Minibinder design against a MAP kinase kinase kinase 7-like protein

The starting design was a 65-residue minibinder that laid two helices against a largely helical stretch of mitogen-activated protein kinase kinase kinase 7-like isoform X1, from the nasuta subgroup. All structures and changes in binding described here were computed, not measured.

Target: MTKMVGEFYYMAPEIVEVSKYTEKCDVYSFGIILWEVMSRKKPFYNLENKTSYFILNKVIEGLRPDVNDLNDVNGIQNSAQIKMWITNCWDADPEKRPTMHELMTNFTHIV

Starting design: MEEKFIKVFIKELLEFFSEGGPLSVKVLKEFRKFLRAWYRDPDKFTVEDVEKFFEELRRFARREQ

This is the structural model for those sequences.
């Protein structure tokens, strides 16, 4: 993986730690993007140290974007379910993350 | 309406990710650019902007292979 500027926010911890890619890594990235859409904030905007090395090491340890930033976005009624799906997508254990098929099936009913 | 924008974005996002394949750095950069422009000035973005973004992103992603 070559040098990334700002795109490292989307990397699943197992890619960072052991360079292991599966489709569950894309599910992780989906979760981060969805958090950005719902929060309208940059991931980790509130951290003093925003270097890739620091953030990636913290992500390996379990750091995630703050779910308290997922406020009720005008007219989106299922915010609690959306928060749940976001947090499931970025679970540290890839096997606990939903598949993209599961997301397609369940998430389209929410929106 | 923001709700409609977000619902269309999520639908397009799901469809894009369901088409499979690893996300390249270049594709992620395009997401970052669009989202940053959007939340800086959300009133200037329409559903058509989302649809155009994902249409172009799919073309871009295909060329990455």
């Amino acid at each position: 993986m070559t040098k990334m500027v700002g795109e490292f926010y989307y990397m699943a911890p197992e890619i960072v730690e052991v360079s292991k890619y599966t489709e569950k890594c894309d599910v992780y990235s989906f979760g981060i993007i969805l958090w950005e859409v719902m929060s309208r904030k940059k991931p980790f905007y509130n951290l003093e140290n925003k270097t890739s090395y620091f953030i990636l090491n913290k992500v390996i340890e379990g750091l995630r974007p703050d779910v308290n930033d997922l406020n009720d976005v005008n007219g989106i009624q299922n915010s609690a379910q959306i928060k749940m799906w976001i947090t499931n997508c970025w679970d540290a254990d890839p096997e606990k993350r939903p598949t993209m098929h599961e997301l397609m099936t369940n998430f389209t009913h929410i929106v | 309406m923001e709700e409609k924008f977000i619902k269309v974005f999520i639908k397009e996002l799901l469809e894009f990710f369901s088409e499979g394949g690893p996300l390249s750095v270049k594709v992620l950069k395009e997401f970052r650019k669009f989202l940053r422009a959007w939340y800086r000035d959300p009133d200037k973005f329409t559903v058509e902007d989302v649809e155009k973004f994902f249409e172009e992103l799919r073309r871009f992603a295909r060329r990455e292979q």

The binder's first helix covered a hydrophobic patch around target F30, I33 and L34, while its second ran past target E7, E36 and R40. Each design added one mutation to the reference, meaning the best design up to that point.

The first mutation was F17P, at a first-helix phenylalanine that lay against target D26, S29, F30, I33 and M100. Following it, the complex showed impaired predicted binding. Proline reached only F30 and M100, probably filling less of the site while straining the helix.

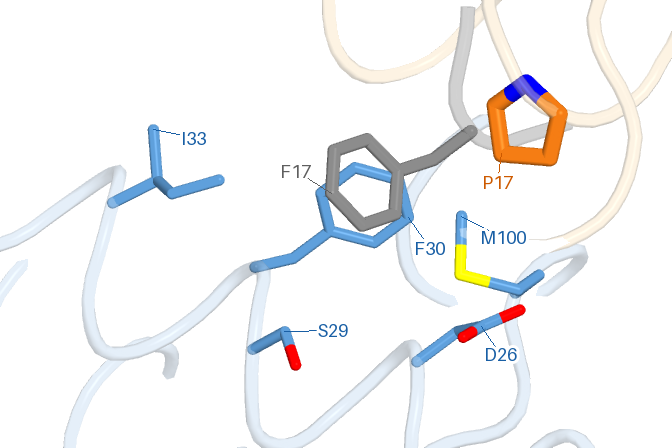
F17P beside target D26, S29, F30, I33 and M100, with the old side chain gray, the new one orange and target residues blue. Throughout, dashed lines are the polar contacts of just the one model drawn; the text follows the consensus of the predictions, so the two can differ.

K29P replaced a second-helix lysine that rested on target E7. Against the reference, predicted binding was far weaker. Proline hardly reached E7, and its lack of a backbone amide hydrogen probably disrupted the helix.

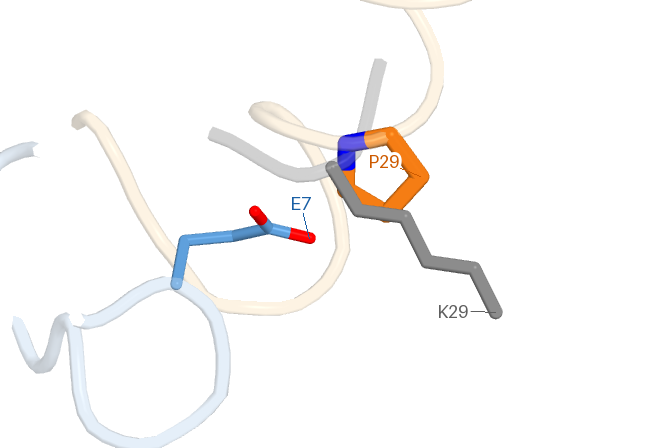
K29P with target E7.

L35Y changed a second-helix leucine next to target E36. Predicted binding suffered. Tyrosine hydrogen-bonded to E36 and touched target V37, but the binder shifted its pose, suggesting that the ring did not fit the original arrangement.

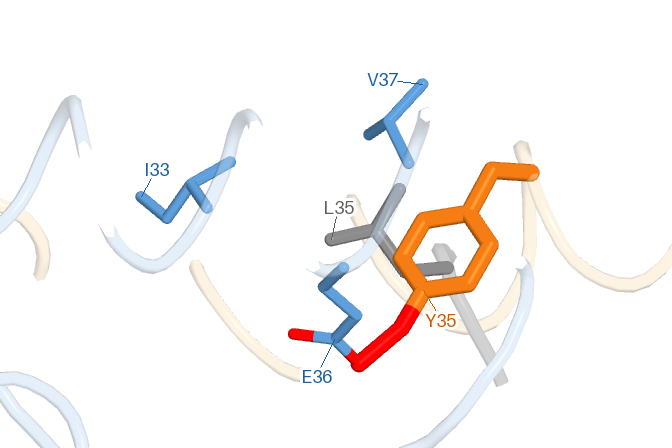
L35Y with target I33, E36 and V37.

L14A shortened a first-helix leucine in contact with target F30, L103, M104 and F107. The modelled complex showed essentially unchanged binding, and the mutation was not kept. Alanine retained only M104, so the leucine's other contacts apparently contributed little.

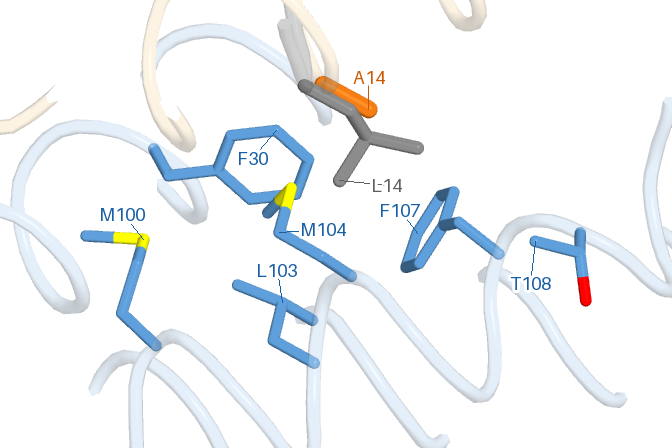
L14A with target F30, M100, L103, M104, F107 and T108.

W38V replaced a tryptophan that lay on target V37 and R40, late in the second helix. Predicted binding was weaker than for the reference. Valine made no lasting contact with the target and was probably too short to span the gap.

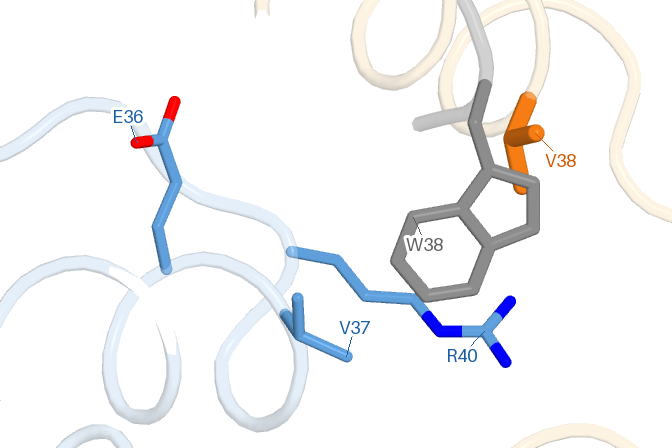
W38V with target E36, V37 and R40.

E2Q removed the charge from a glutamate near the binder's N-terminus that formed a salt bridge with target R40. Predicted binding was largely unaffected, and the reference stayed. Glutamine only grazed R40, suggesting that this peripheral ion pair was dispensable.

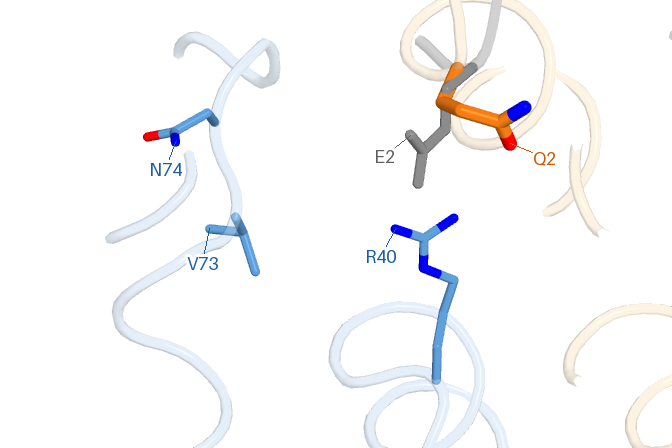
E2Q with target R40, V73 and N74.

K7Y changed a first-helix lysine that only brushed target I76 and V111. The complex showed improved predicted binding, and this design became the reference. Tyrosine hydrogen-bonded to target N78 and rested against F107, while binder E3 gained a hydrogen bond to the backbone of target Q77. A ring with a polar tip probably suited this partly hydrophobic, partly polar surface.

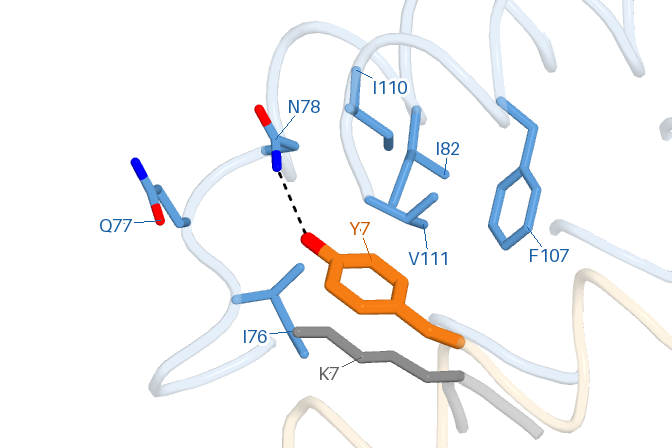
K7Y with target I76, Q77, N78, I82, F107, I110 and V111.

L14F enlarged the leucine lying against target F30, L103, M104 and F107. Relative to the new reference, predicted binding was weaker. Phenylalanine kept those neighbors and added target W85, but binder Y7 lost N78 and F107. Since alanine had been tolerated, the likely problem was excess bulk displacing the first helix.

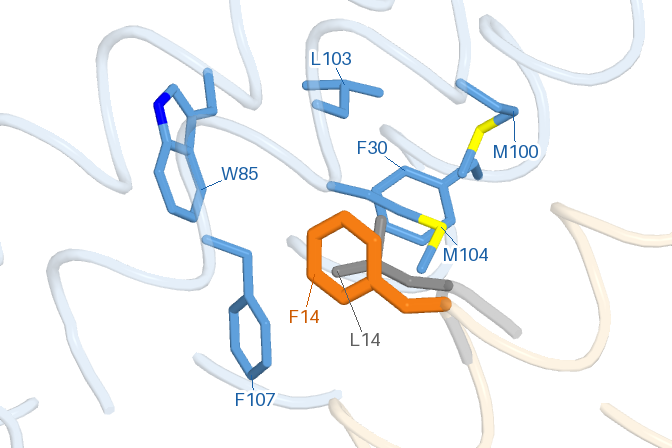
L14F with target F30, W85, M100, L103, M104 and F107.

L13Q put a polar side chain in place of a first-helix leucine touching target F30, I33 and L34. Predicted binding changed little, and leucine was retained. Glutamine still lay against F30 and I33 and hydrogen-bonded to the F30 backbone, perhaps offsetting the lost hydrophobic contact.

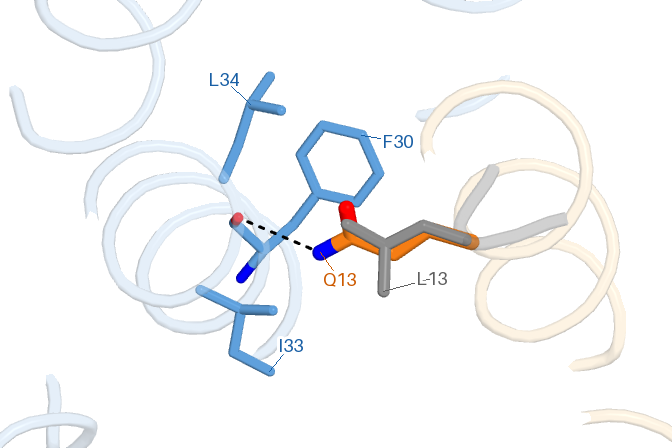
L13Q with target F30, I33 and L34.

W38Y exchanged the tryptophan, which in this reference rested on target R40, for a smaller aromatic. The modelled complex showed improved binding, and the mutation was carried forward with K7Y. Tyrosine lay against target V37 and R40 and hydrogen-bonded to both, in V37's case through the backbone. It apparently preserved the reach of a ring while adding well-placed polar contacts.

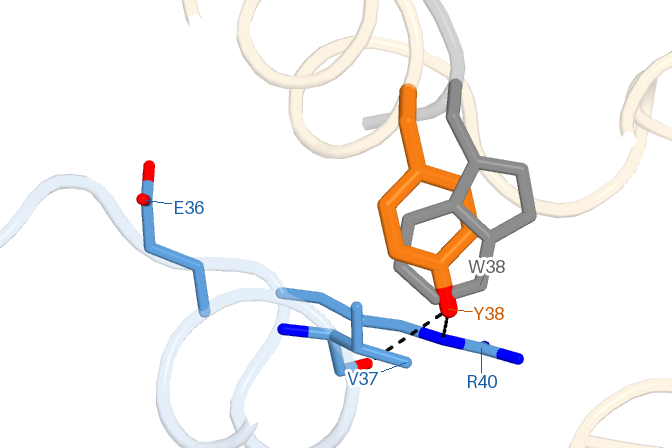
W38Y with target E36, V37 and R40.

K29R replaced the lysine, which now touched target T2, hydrogen-bonded to the backbone of target K3 and formed a salt bridge with target E7. Predicted binding was about equivalent, so lysine stayed. Arginine kept only the E7 interactions, suggesting that either long, positive side chain would serve.

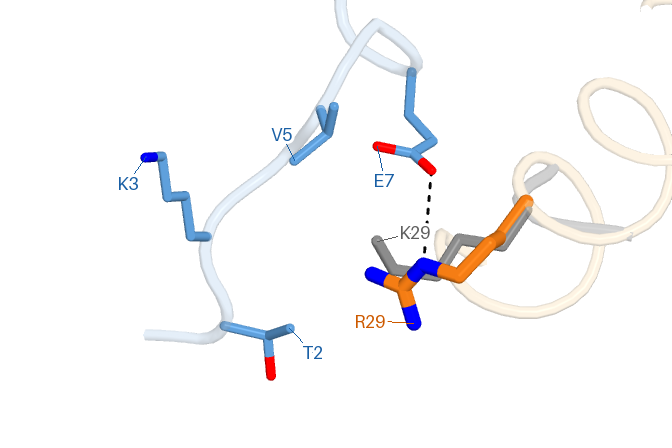
K29R with target T2, K3, V5 and E7.

F31I changed a second-helix phenylalanine resting on target I33. Predicted binding suffered greatly. Isoleucine still touched I33, so the direct contact did not explain the result. Binder I10, L13 and F17 each lost contact with part of the target, hinting that the ring had helped position the first helix.

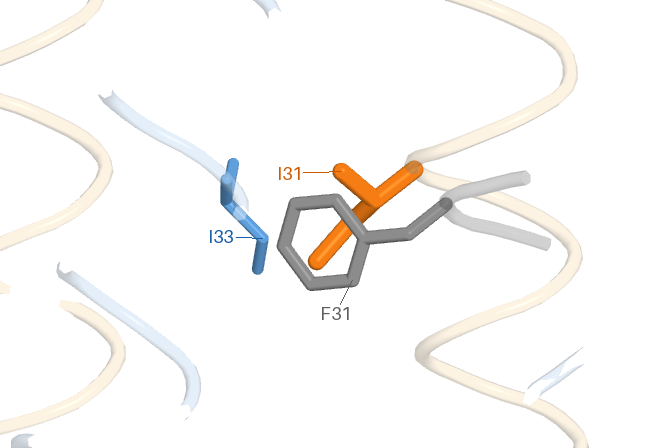
F31I with target I33.

E15Q neutralized a first-helix glutamate that only skimmed target M104. The complex showed severely impaired predicted binding. Glutamine had no persistent target contact, and binder L23 and Y38 lost hydrogen bonds to target D26 and the V37 backbone, respectively. The local contacts did not account for so large an effect.

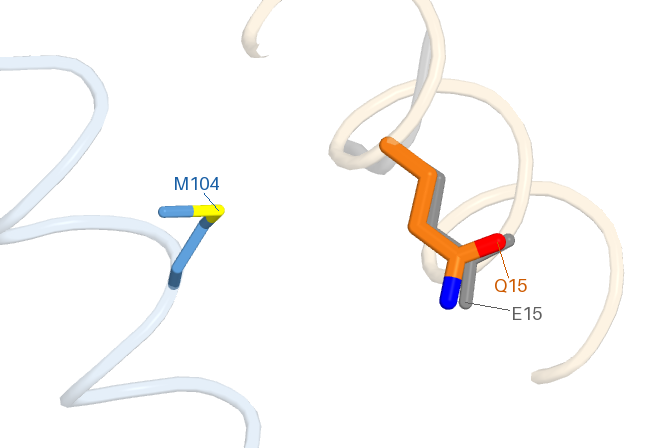
E15Q with target M104.

Y7G removed the binder side chain that hydrogen-bonded to target N78 and lay against F107 and V111. Predicted binding was far weaker than for the reference. Glycine retained just a marginal contact with V111, and its flexibility may also have loosened the helix.

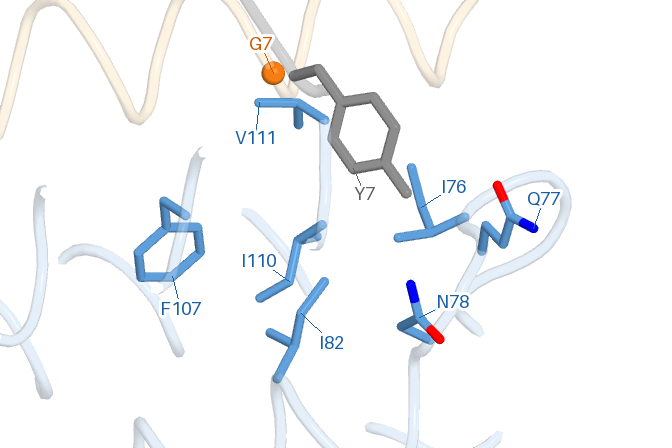
Y7G with target I76, Q77, N78, I82, F107, I110 and V111.

Y38I replaced the tyrosine hydrogen-bonded to target V37 and R40. Binding was predicted to suffer. Like valine earlier, isoleucine did not stay in contact with the target, supporting the idea that this position needed a ring's reach.

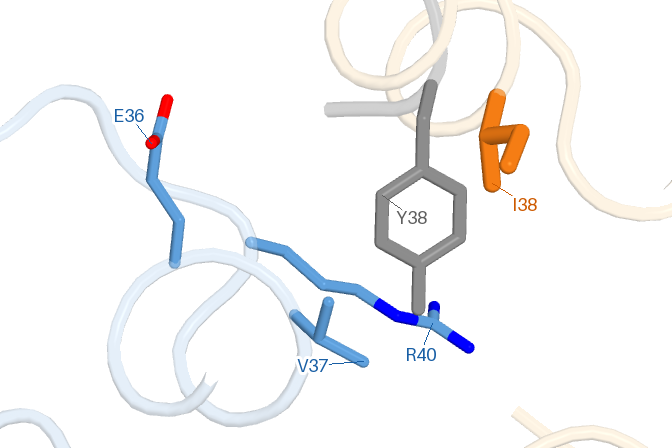
Y38I with target E36, V37 and R40.

L35K put a charge on the leucine position, then in contact with target I33 and E36. The modelled complex showed greatly impaired binding. Lysine formed a salt bridge with E36 and a hydrogen bond to target Y10, but lost I33. Taken with L35Y, this suggested that new polar bonds could not make up for the fit of a compact, nonpolar side chain.

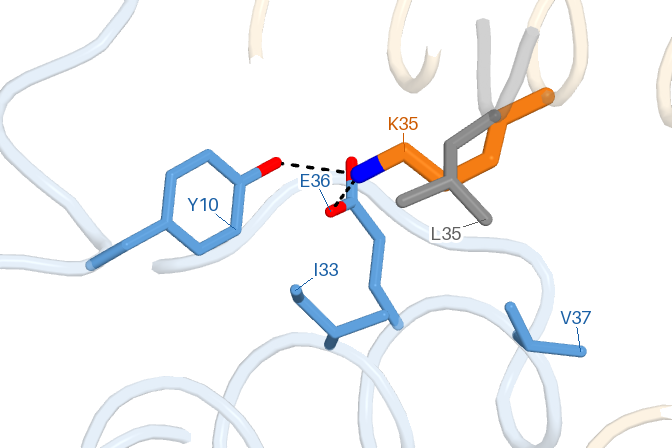
L35K with target Y10, I33, E36 and V37.

S18A removed the hydroxyl from a first-helix serine on the fringe of target M100 and M104. Against the reference, predicted binding was weaker. Alanine made no consistent target contact, but so small a local change left the cause unclear.

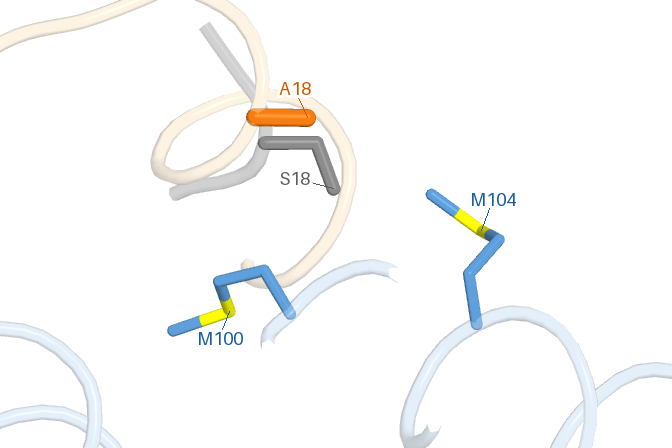
S18A with target M100 and M104.

V25I enlarged a valine that touched target M4 from the start of the second helix. Predicted binding was essentially unaffected, and valine was kept. Isoleucine also reached target T2, but extra contact with this loop seemed to add little.

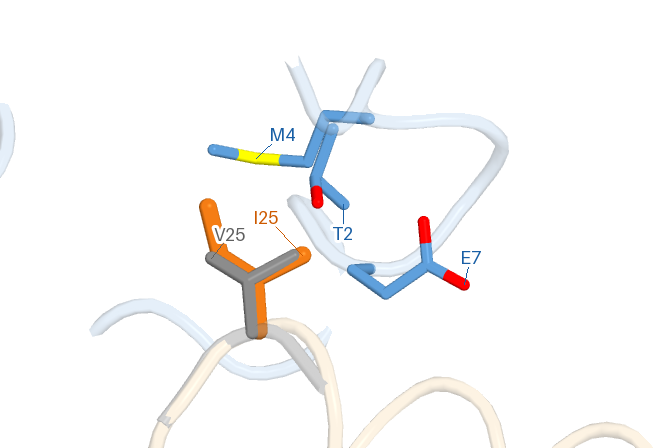
V25I with target T2, M4 and E7.

The best design overall carried K7Y and W38Y. It was predicted to bind far better than the starting design, with a confidently modelled interface.

Final design: MEEKFIYVFIKELLEFFSEGGPLSVKVLKEFRKFLRAYYRDPDKFTVEDVEKFFEELRRFARREQ

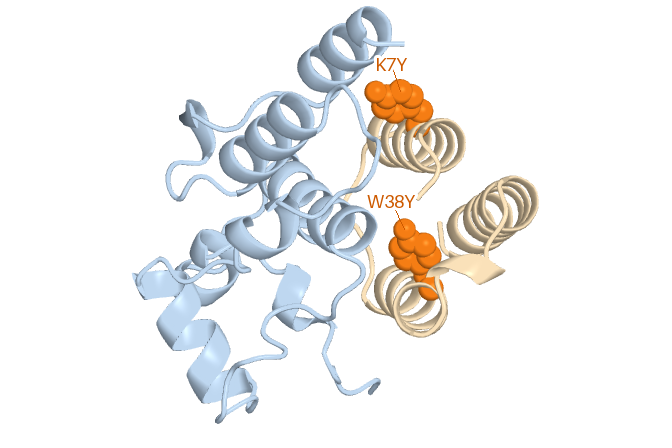
The whole final complex, with the target pale blue, the binder pale orange and the side chains that differ from the start as orange spheres.

The predictions favored a binder with tyrosine at both ends of the hydrophobic patch: position 7 against target N78 and F107, and position 38 against target V37 and R40. Between them, they favored keeping binder F17 over target F30 and M100, and binder F31 and L35 against target I33. Position 29 suited lysine or arginine opposite target E7. Binder E15 and S18 were also best left alone, although their contacts did not show why. There was latitude for glutamine at positions 2 and 13, alanine at 14 and isoleucine at 25. The predictions argued against proline at helical positions 17 and 29, glycine at 7, added bulk at 14, branched aliphatic side chains at 31 and 38, and tyrosine or lysine at 35, even where these made new bonds to the target.